Designing an antibody Fv against a putative kinase from Rhodobacterales

The binder covers a mostly helical surface of this putative kinase, where small and hydrophobic side chains lie among many acidic ones and a few basic ones. All structures and binding changes described here come from computation, and none has been observed experimentally.

Target sequence: MSAPMHSEKLREGLQALRDGFLERVTARCLAIEGILAELDGSDEGHVAEADREAIQQHAHKTAGVAATFGFSVLGEKALAVEQLMTRADGTLPWSVARPEIEALLDEMEDALDEFS

Starting design: VH: DVQLQESGPSLVKPSQTLSLTCSVTGDSIRSRYWSWIRKFPGNRLEYMGFVHKKRLLPYNPSLKSRISITRDTSKNQYYLDLNSVTTEDTATYYCANVLGSYWGQGTLVTVSA VL: DIVLTQSPATLSVTPGNSVSLSCRASQSVDIDLHWYQQKSHESPRLLIKYPSYKASGIPSRFSGSGSGTDFTLSINSVETEDFGMYFCQQFDQPPMTFGGGTKLEIK

Predicted starting complex, target first:
């Protein structure tokens, strides 16, 4: 009894953590999409510091735990975006950044659809 | 410019379904997440939920059994259906994009016998 | 659900003076917090996205700060058009929630 009960409590705890992660992925997805939605349909200009910092933080949080919970492709896309934002120095064009960010969004949305 | 406009009844009887439409005009192609928010008497705001093309639909848990948010992209409209309303559902209803940079004008819905 | 507690509930101020409005979260929301203004008979308007970035067209007298659980909206030299309701909103985890609001009114 005690060993099966410990295993079941552990499994329930891990499932709760996974579900909480997926809820936070939803919030990250909405935040990044909101940034892109304010663009004027143009990739002109450079990524502003506010957008760079916000996208970097959301990508960082996504990368940090994605591979641990079996979302390794999501983690790879998140890491790529995080690294791109980390290296930006005010000269990163949206034409370069947007495709990478949209690839991350697509993977986030696909991961969420898998568990809906 | 993106504009959102709510439409629907202003008076609904208890136990009926409240149905509202949000019509989007202008360039909405940049926002793929459409939401409903309501403001109760006393200035309390409640995020009701949103609709997305890939079914990212985390409704507010307090509403989950009564709410449906759907979309018709050919009409550039999305909809709120709230079943089994009570007087506690009296509120001003807004459509908005998910992070709130665009809002409709709001429509007051009173639930009363 | 994450509860956002705004204080004070009402803030009376003479135009020209500066004010700070508080929003406290029941658990960390990192930087996933917005501020909205709603004047009488108007829809909400996004003021500050994330704790510190002004939305498009927002006057320089508005600023925001904070992270984690404690957030502040500051208005330097309040103008008569600033009176109304101010709400914070978190989007770190669903359900997205709003604070109870602070009413900014003339003293």
């Amino acid at each position: 009894m005690s060993a099966p009960m410990h295993s079941e409590k552990l499994r329930e705890g891990l499932q709760a953590l996974r579900d909480g992660f997926l809820e936070r992925v939803t919030a990250r997805c909405l935040a990044i999409e909101g940034i892109l939605a304010e663009l004027d349909g143009s990739d002109e200009g450079h990524v502003a510091e506010a957008d760079r910092e916000a996208i970097q933080q959301h990508a960082h949080k996504t990368a940090g735990v994605a591979a641990t919970f079996g979302f390794s492709v999501l983690g790879e896309k998140a890491l790529a975006v995080e690294q791109l934002m980390t290296r930006a120095d005010g000269t990163l064009p949206w034409s370069v950044a947007r495709p990478e960010i949209e690839a991350l969004l697509d993977e986030m949305e696909d991961a969420l659809d898998e568990f809906s | 410019d993106v504009q959102l406009q709510e439409s629907g009844p202003s008076l609904v009887k208890p136990s009926q379904t409240l149905s509202l439409t949000c019509s989007v005009t202008g360039d909405s192609i940049r926002s793929r997440y459409w939401s409903w928010i309501r403001k109760f008497p006393g200035n309390r705001l409640e995020y009701m939920g949103f609709v997305h093309k890939k079914r990212l639909l985390p409704y507010n848990p307090s509403l989950k059994s009564r709410i449906s948010i759907t979309r018709d992209t050919s009409k550039n409209q999305y909809y709120l259906d709230l079943n089994s309303v009570t007087t506690e559902d009296t509120a001003t209803y807004y459509c908005a994009n998910v992070l709130g940079s665009y809002w409709g004008q709001g429509t007051l819905v009173t639930v009363s016998a | 659900d994450i509860v956002l507690t705004q204080s004070p509930a009402t803030l009376s101020v003479t135009p020209g003076n500066s004010v700070s409005l508080s929003c406290r979260a029941s658990q960390s929301v990192d930087i996933d917090l917005h501020w909205y203004q709603q004047k009488s008979h108007e829809s909400p308007r996004l003021l500050i996205k994330y704790p510190s970035y002004k939305a498009s067209g927002i006057p320089s007298r508005f600023s925001g700060s904070g992270s984690g659980t404690d957030f502040t909206l500051s208005i330097n030299s309040v103008e008569t058009e600033d009176f109304g309701m101010y709400f914070c909103q978190q989007f770190d985890q669903p359900p997205m929630t709003f604070g109870g609001g602070t009413k900014l009114e003339i003293k």

Numbering runs sequentially along each chain. Binder residues are marked VH or VL, and unmarked residues belong to the target. Each candidate is made from the best design so far and compared with it.

Is VL Y53D a predicted upgrade for binding? No, it is a downgrade, and it is dropped. The CDR-L2 tyrosine rests against A50 and hydrogen-bonds to E53. Aspartate keeps the A50 contact but loses the bond and sits near D51, where like charges probably repel.

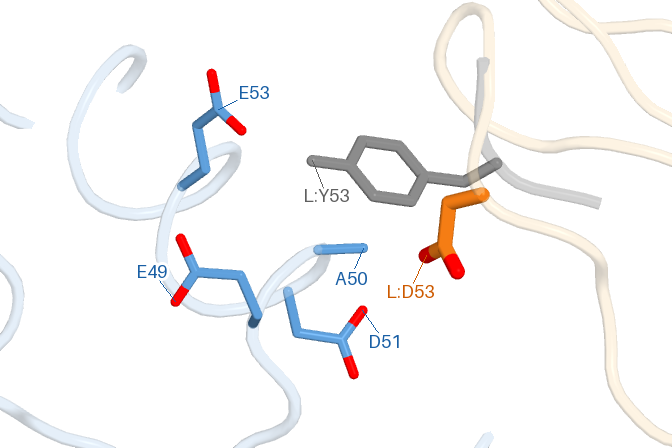
VL Y53D beside E49, A50, D51 and E53, with the old side chain gray, the new one orange and target residues blue. Only one of the repeated predictions is pictured each time, with dashes for its possible hydrogen bonds; the description keeps to bonds found in a majority of the models.

Should VL Y50L be expected to boost binding? No, a large decline is predicted, so tyrosine stays. This CDR-L2 ring lies against I35 and A54, and leucine may be a poor substitute for its broad face. The candidate cannot be placed reliably on the target, so that explanation is tentative.

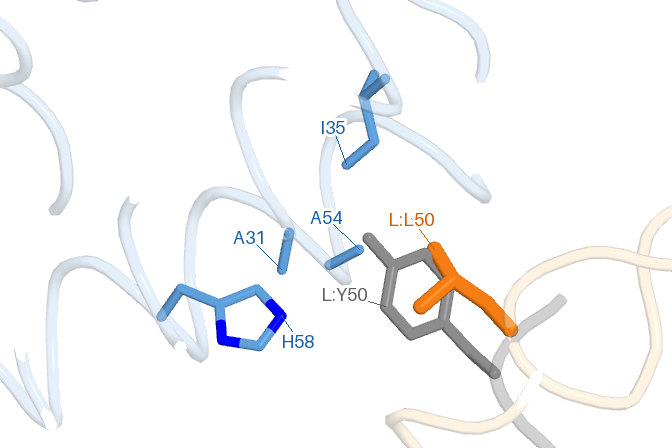
VL Y50L with target residues A31, I35, A54 and H58.

How does predicted affinity change with VL D30G? It holds steady, and the mutation is not kept. The CDR-L1 aspartate forms a salt bridge with K61, while glycine makes no lasting contact. That bridge seems dispensable, although a new contact between VH K54 and D113 may compensate.

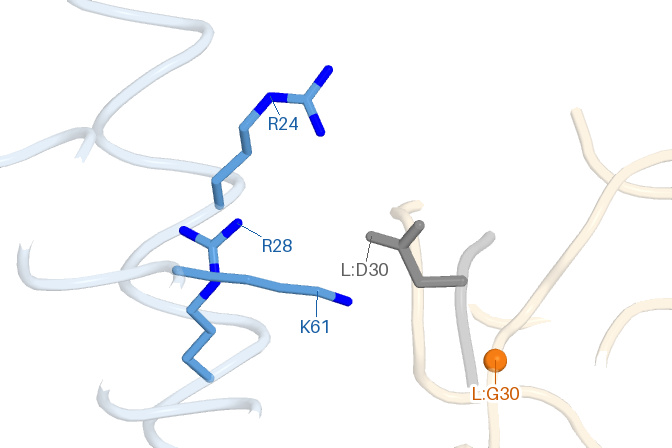
VL D30G with target residues R24, R28 and K61.

Does the VH S101T candidate gain or lose predicted affinity? Neither, so serine stays. In CDR-H3, serine only grazes E38, and threonine fits more closely against it. The extra methyl group appears to be tolerated without adding much.

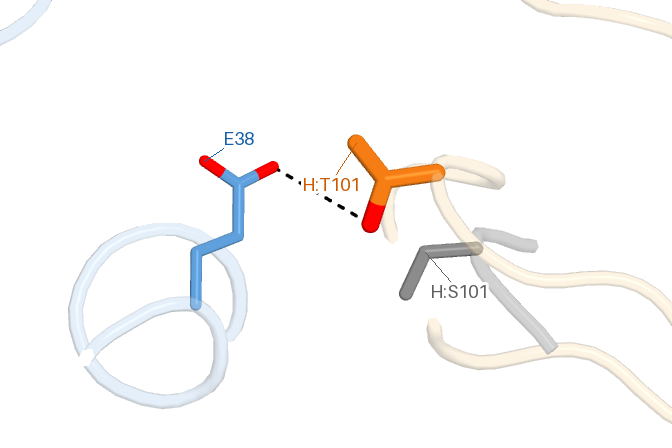
VH S101T beside the target's E38.

Would VH R32P with VL F91K be predicted to mature affinity? No, it stays flat, and neither mutation is kept. Proline in CDR-H1 gives up the arginine's contact with E33. Lysine in CDR-L3 trades the phenylalanine's packing on A31 for a faint touch on A27, and the salt bridge from VL K49 to E38 also disappears. The contacts do not explain why these losses cost so little.

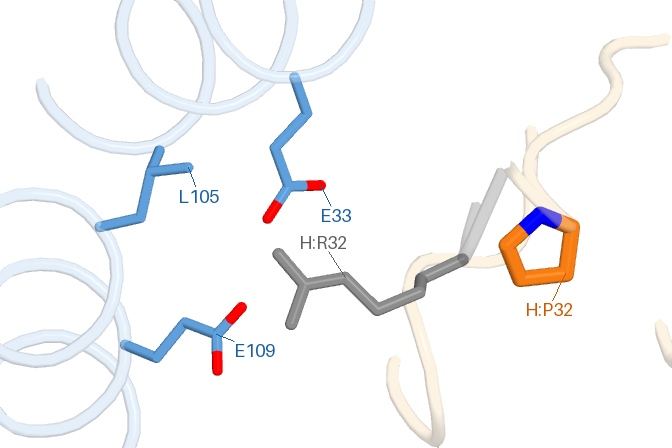
VH R32P with target residues E33, L105 and E109.

What impact does VH K54R have on predicted binding strength? Essentially none, so lysine stays. This CDR-H2 lysine has no stable partner, whereas arginine forms a salt bridge with E109. Surface ion pairs often gain little once the cost of shedding water is paid, which may apply here.

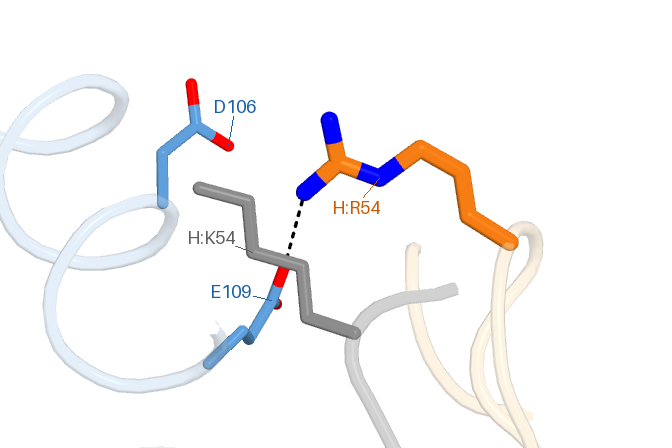
VH K54R near D106 and E109, with the old binder overlaid on the new pose.

Is VH Y33F an upgrade in predicted binding? No, it is a sideways move and is set aside. The CDR-H1 tyrosine packs against L30 and E33 and hydrogen-bonds to E109. Phenylalanine loses that bond but keeps the packing and also touches C29, suggesting that the hydroxyl is optional.

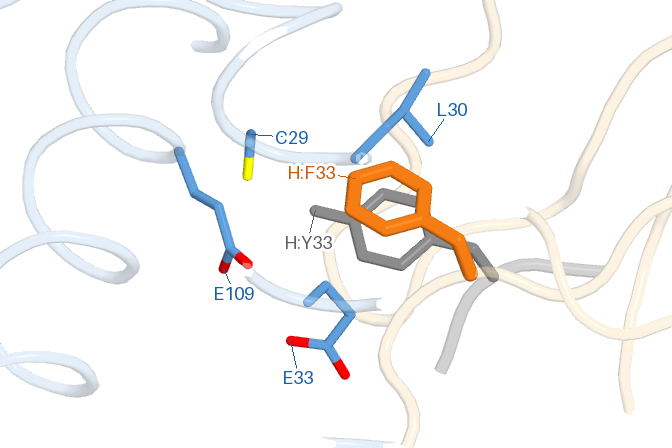
VH Y33F with target residues C29, L30, E33 and E109.

Should VH F50I with VL F91Y be expected to boost binding? No, expect no change, and both phenylalanines stay. Isoleucine in CDR-H2 still meets L30, and tyrosine in CDR-L3 still covers A31. The pair probably just replaces existing nonpolar contacts with equivalent ones.

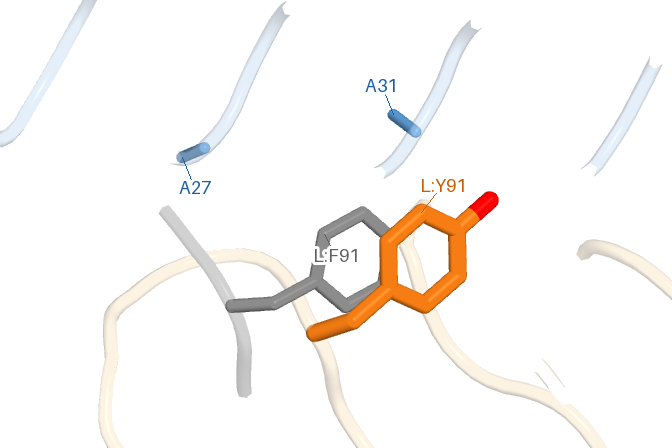
VL F91Y beside the target's A27 and A31.

What happens to predicted affinity with VL P94A? It rises, and this candidate becomes the best design so far. The CDR-L3 proline simply leans on E23. Alanine contacts both E23 and T26 and forms a backbone-to-backbone hydrogen bond with E23. Unlike proline, it has a backbone NH to donate, a plausible source of the gain. Nearby, VL Q93 now meets R24, and VL D32 exchanges its bond to H58 for a salt bridge with K61.

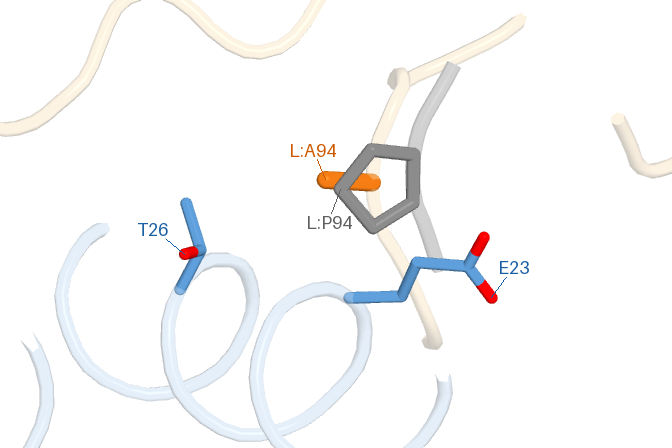
VL P94A beside the target's E23 and T26.

Is the VH H52K candidate predicted to gain or lose affinity? Neither, and histidine is retained. In CDR-H2, histidine hydrogen-bonds to E109, while lysine forms salt bridges with E109 and D113. The positive charge suits these acidic neighbors but seems only to replace a polar contact of similar value.

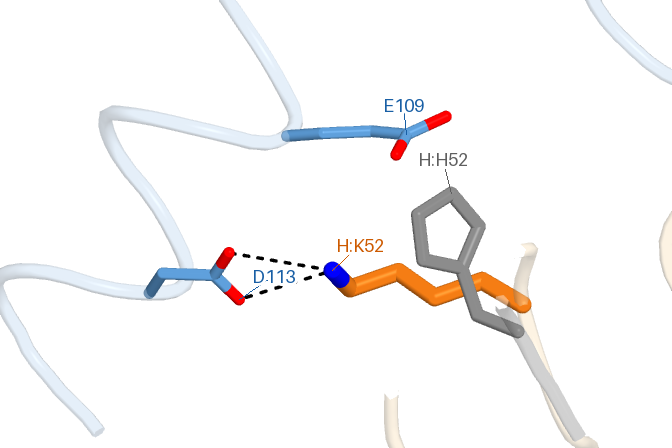
VH H52K beside the target's E109 and D113.

Would VH Y33R count as affinity-maturing in the predictions? No, it erodes predicted affinity severely and is discarded. Arginine forms salt bridges with E33 and E109 but abandons the tyrosine's packing on C29 and L30. Charge pairing apparently cannot make up for leaving that nonpolar patch.

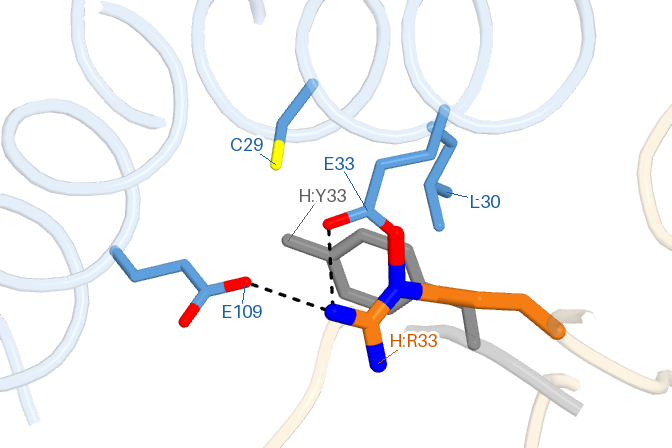
VH Y33R with target residues C29, L30, E33 and E109.

How does VH S101E affect predicted binding strength? It decreases sharply, so serine stays. In the best design so far, this serine hydrogen-bonds to E38. Glutamate instead presses a negative charge against E38. Since neutral threonine is tolerated, repulsion is the likely cause, though the greater length may contribute.

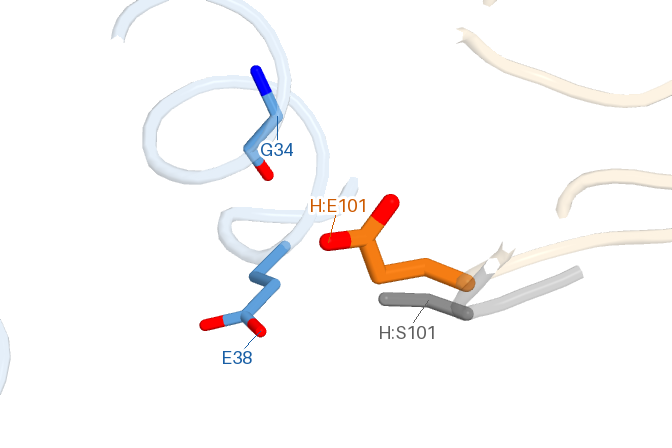
VH S101E beside the target's G34 and E38.

Is VH Y33N a predicted upgrade? No, it is a sideways move and is not adopted. Asparagine loses the tyrosine's contacts with C29 and E109 but still touches L30 and hydrogen-bonds to E33. The binder also shifts, bringing VH H52 and VH K53 against E33. A ring is therefore not essential, and what the tolerated residues share is neutrality and contact with L30.

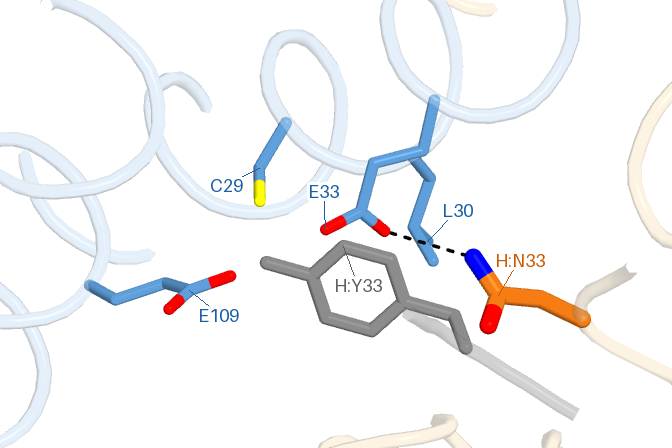
VH Y33N with target residues C29, L30, E33 and E109.

Should VL D32N with VL D92E be expected to boost binding? Yes, a boost is predicted, and both join VL P94A in the best design so far. Beforehand, both aspartates pair with K61. Now the CDR-L1 asparagine hydrogen-bonds to Q57, while the CDR-L3 glutamate keeps the K61 bridge and adds a backbone hydrogen bond with R28. Less crowding of negative charge around K61 may help, but neither mutation is tested alone, so the credit cannot be divided.

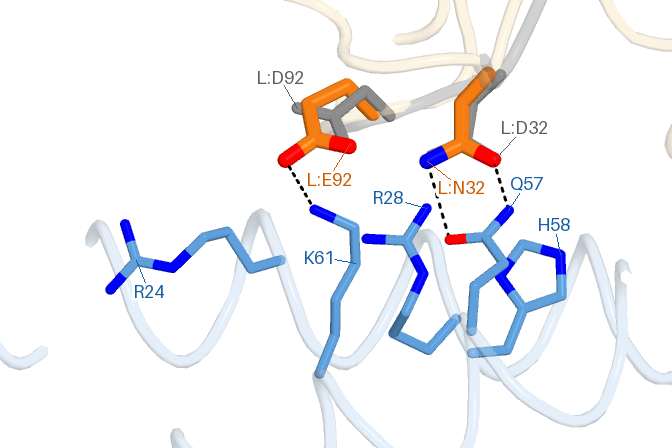
VL D32N and VL D92E with target residues R24, R28, Q57, H58 and K61.

How does predicted affinity respond to VL N32T? It falls, so asparagine stays. Threonine loses the hydrogen bond to Q57 and only brushes H58. Its short, branched side chain probably cannot reach the partner that the amide finds.

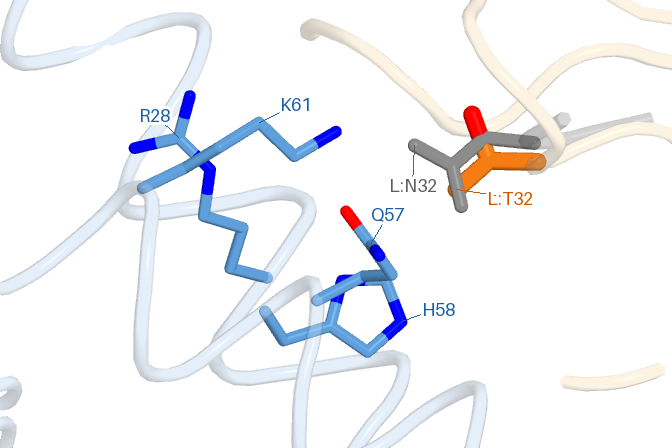
VL N32T with target residues R28, Q57, H58 and K61.

Does the VL M96L candidate gain or lose predicted affinity? It gains, and the mutation is kept. The CDR-L3 methionine touches A27 and L30, while leucine touches only L30. The less flexible leucine may fit there at a lower cost, but the local contacts do not explain the gain. CDR-H2 contacts also change, with VH R55 gaining salt bridges to D110 and D113 as VH K54 loses its bridge to D110.

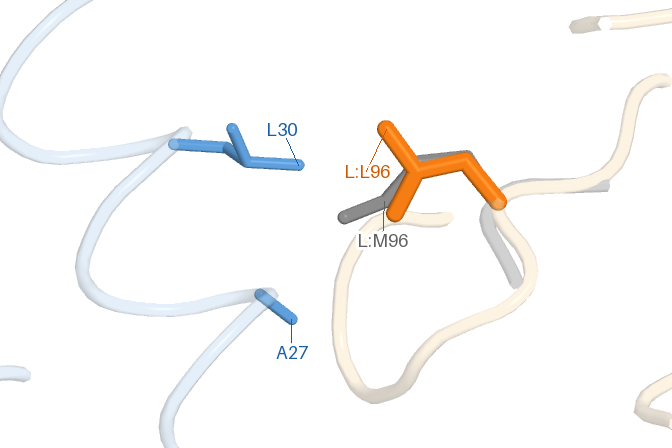
VL M96L beside the target's A27 and L30.

The best design overall carries VL D32N, VL D92E, VL P94A and VL M96L, with VH unchanged. It is predicted to bind far better than the starting design, and its interface is modelled with confidence.

Final design: VH: DVQLQESGPSLVKPSQTLSLTCSVTGDSIRSRYWSWIRKFPGNRLEYMGFVHKKRLLPYNPSLKSRISITRDTSKNQYYLDLNSVTTEDTATYYCANVLGSYWGQGTLVTVSA VL: DIVLTQSPATLSVTPGNSVSLSCRASQSVDINLHWYQQKSHESPRLLIKYPSYKASGIPSRFSGSGSGTDFTLSINSVETEDFGMYFCQQFEQAPLTFGGGTKLEIK

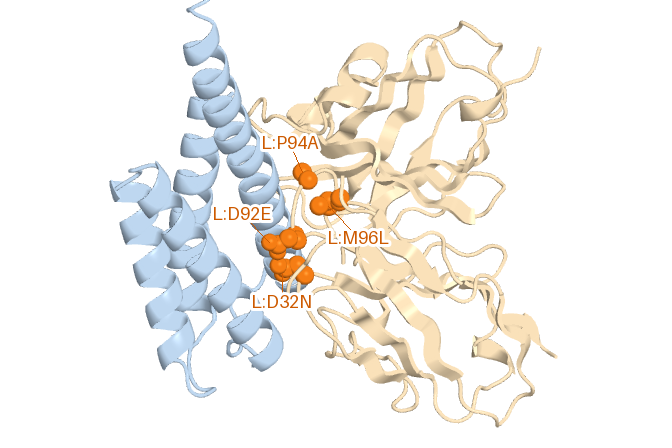
The final complex, with the target pale blue, the binder pale orange and side chains that differ from the start as orange spheres.

The predictions favor uncharged, mostly hydrophobic side chains around the target's L30, supplied by VH Y33, VH F50, VH V98 and VL L96. They also favor tyrosines at VL 50 and VL 53, facing A54, H58, A50 and E53. Alanine at VL 94 allows a backbone bond with E23, and asparagine at VL 32 reaches Q57, alongside glutamate at VL 92 paired with K61. A small neutral residue suits VH 101 beside E38.

The predictions disfavor acidic side chains near E38 or D51, arginine at VH 33, leucine at VL 50 and threonine at VL 32. Extra salt bridges to E109 and D113 bring no predicted gain when introduced at VH 52 or VH 54, so they are a poor reason to give up packing on L30.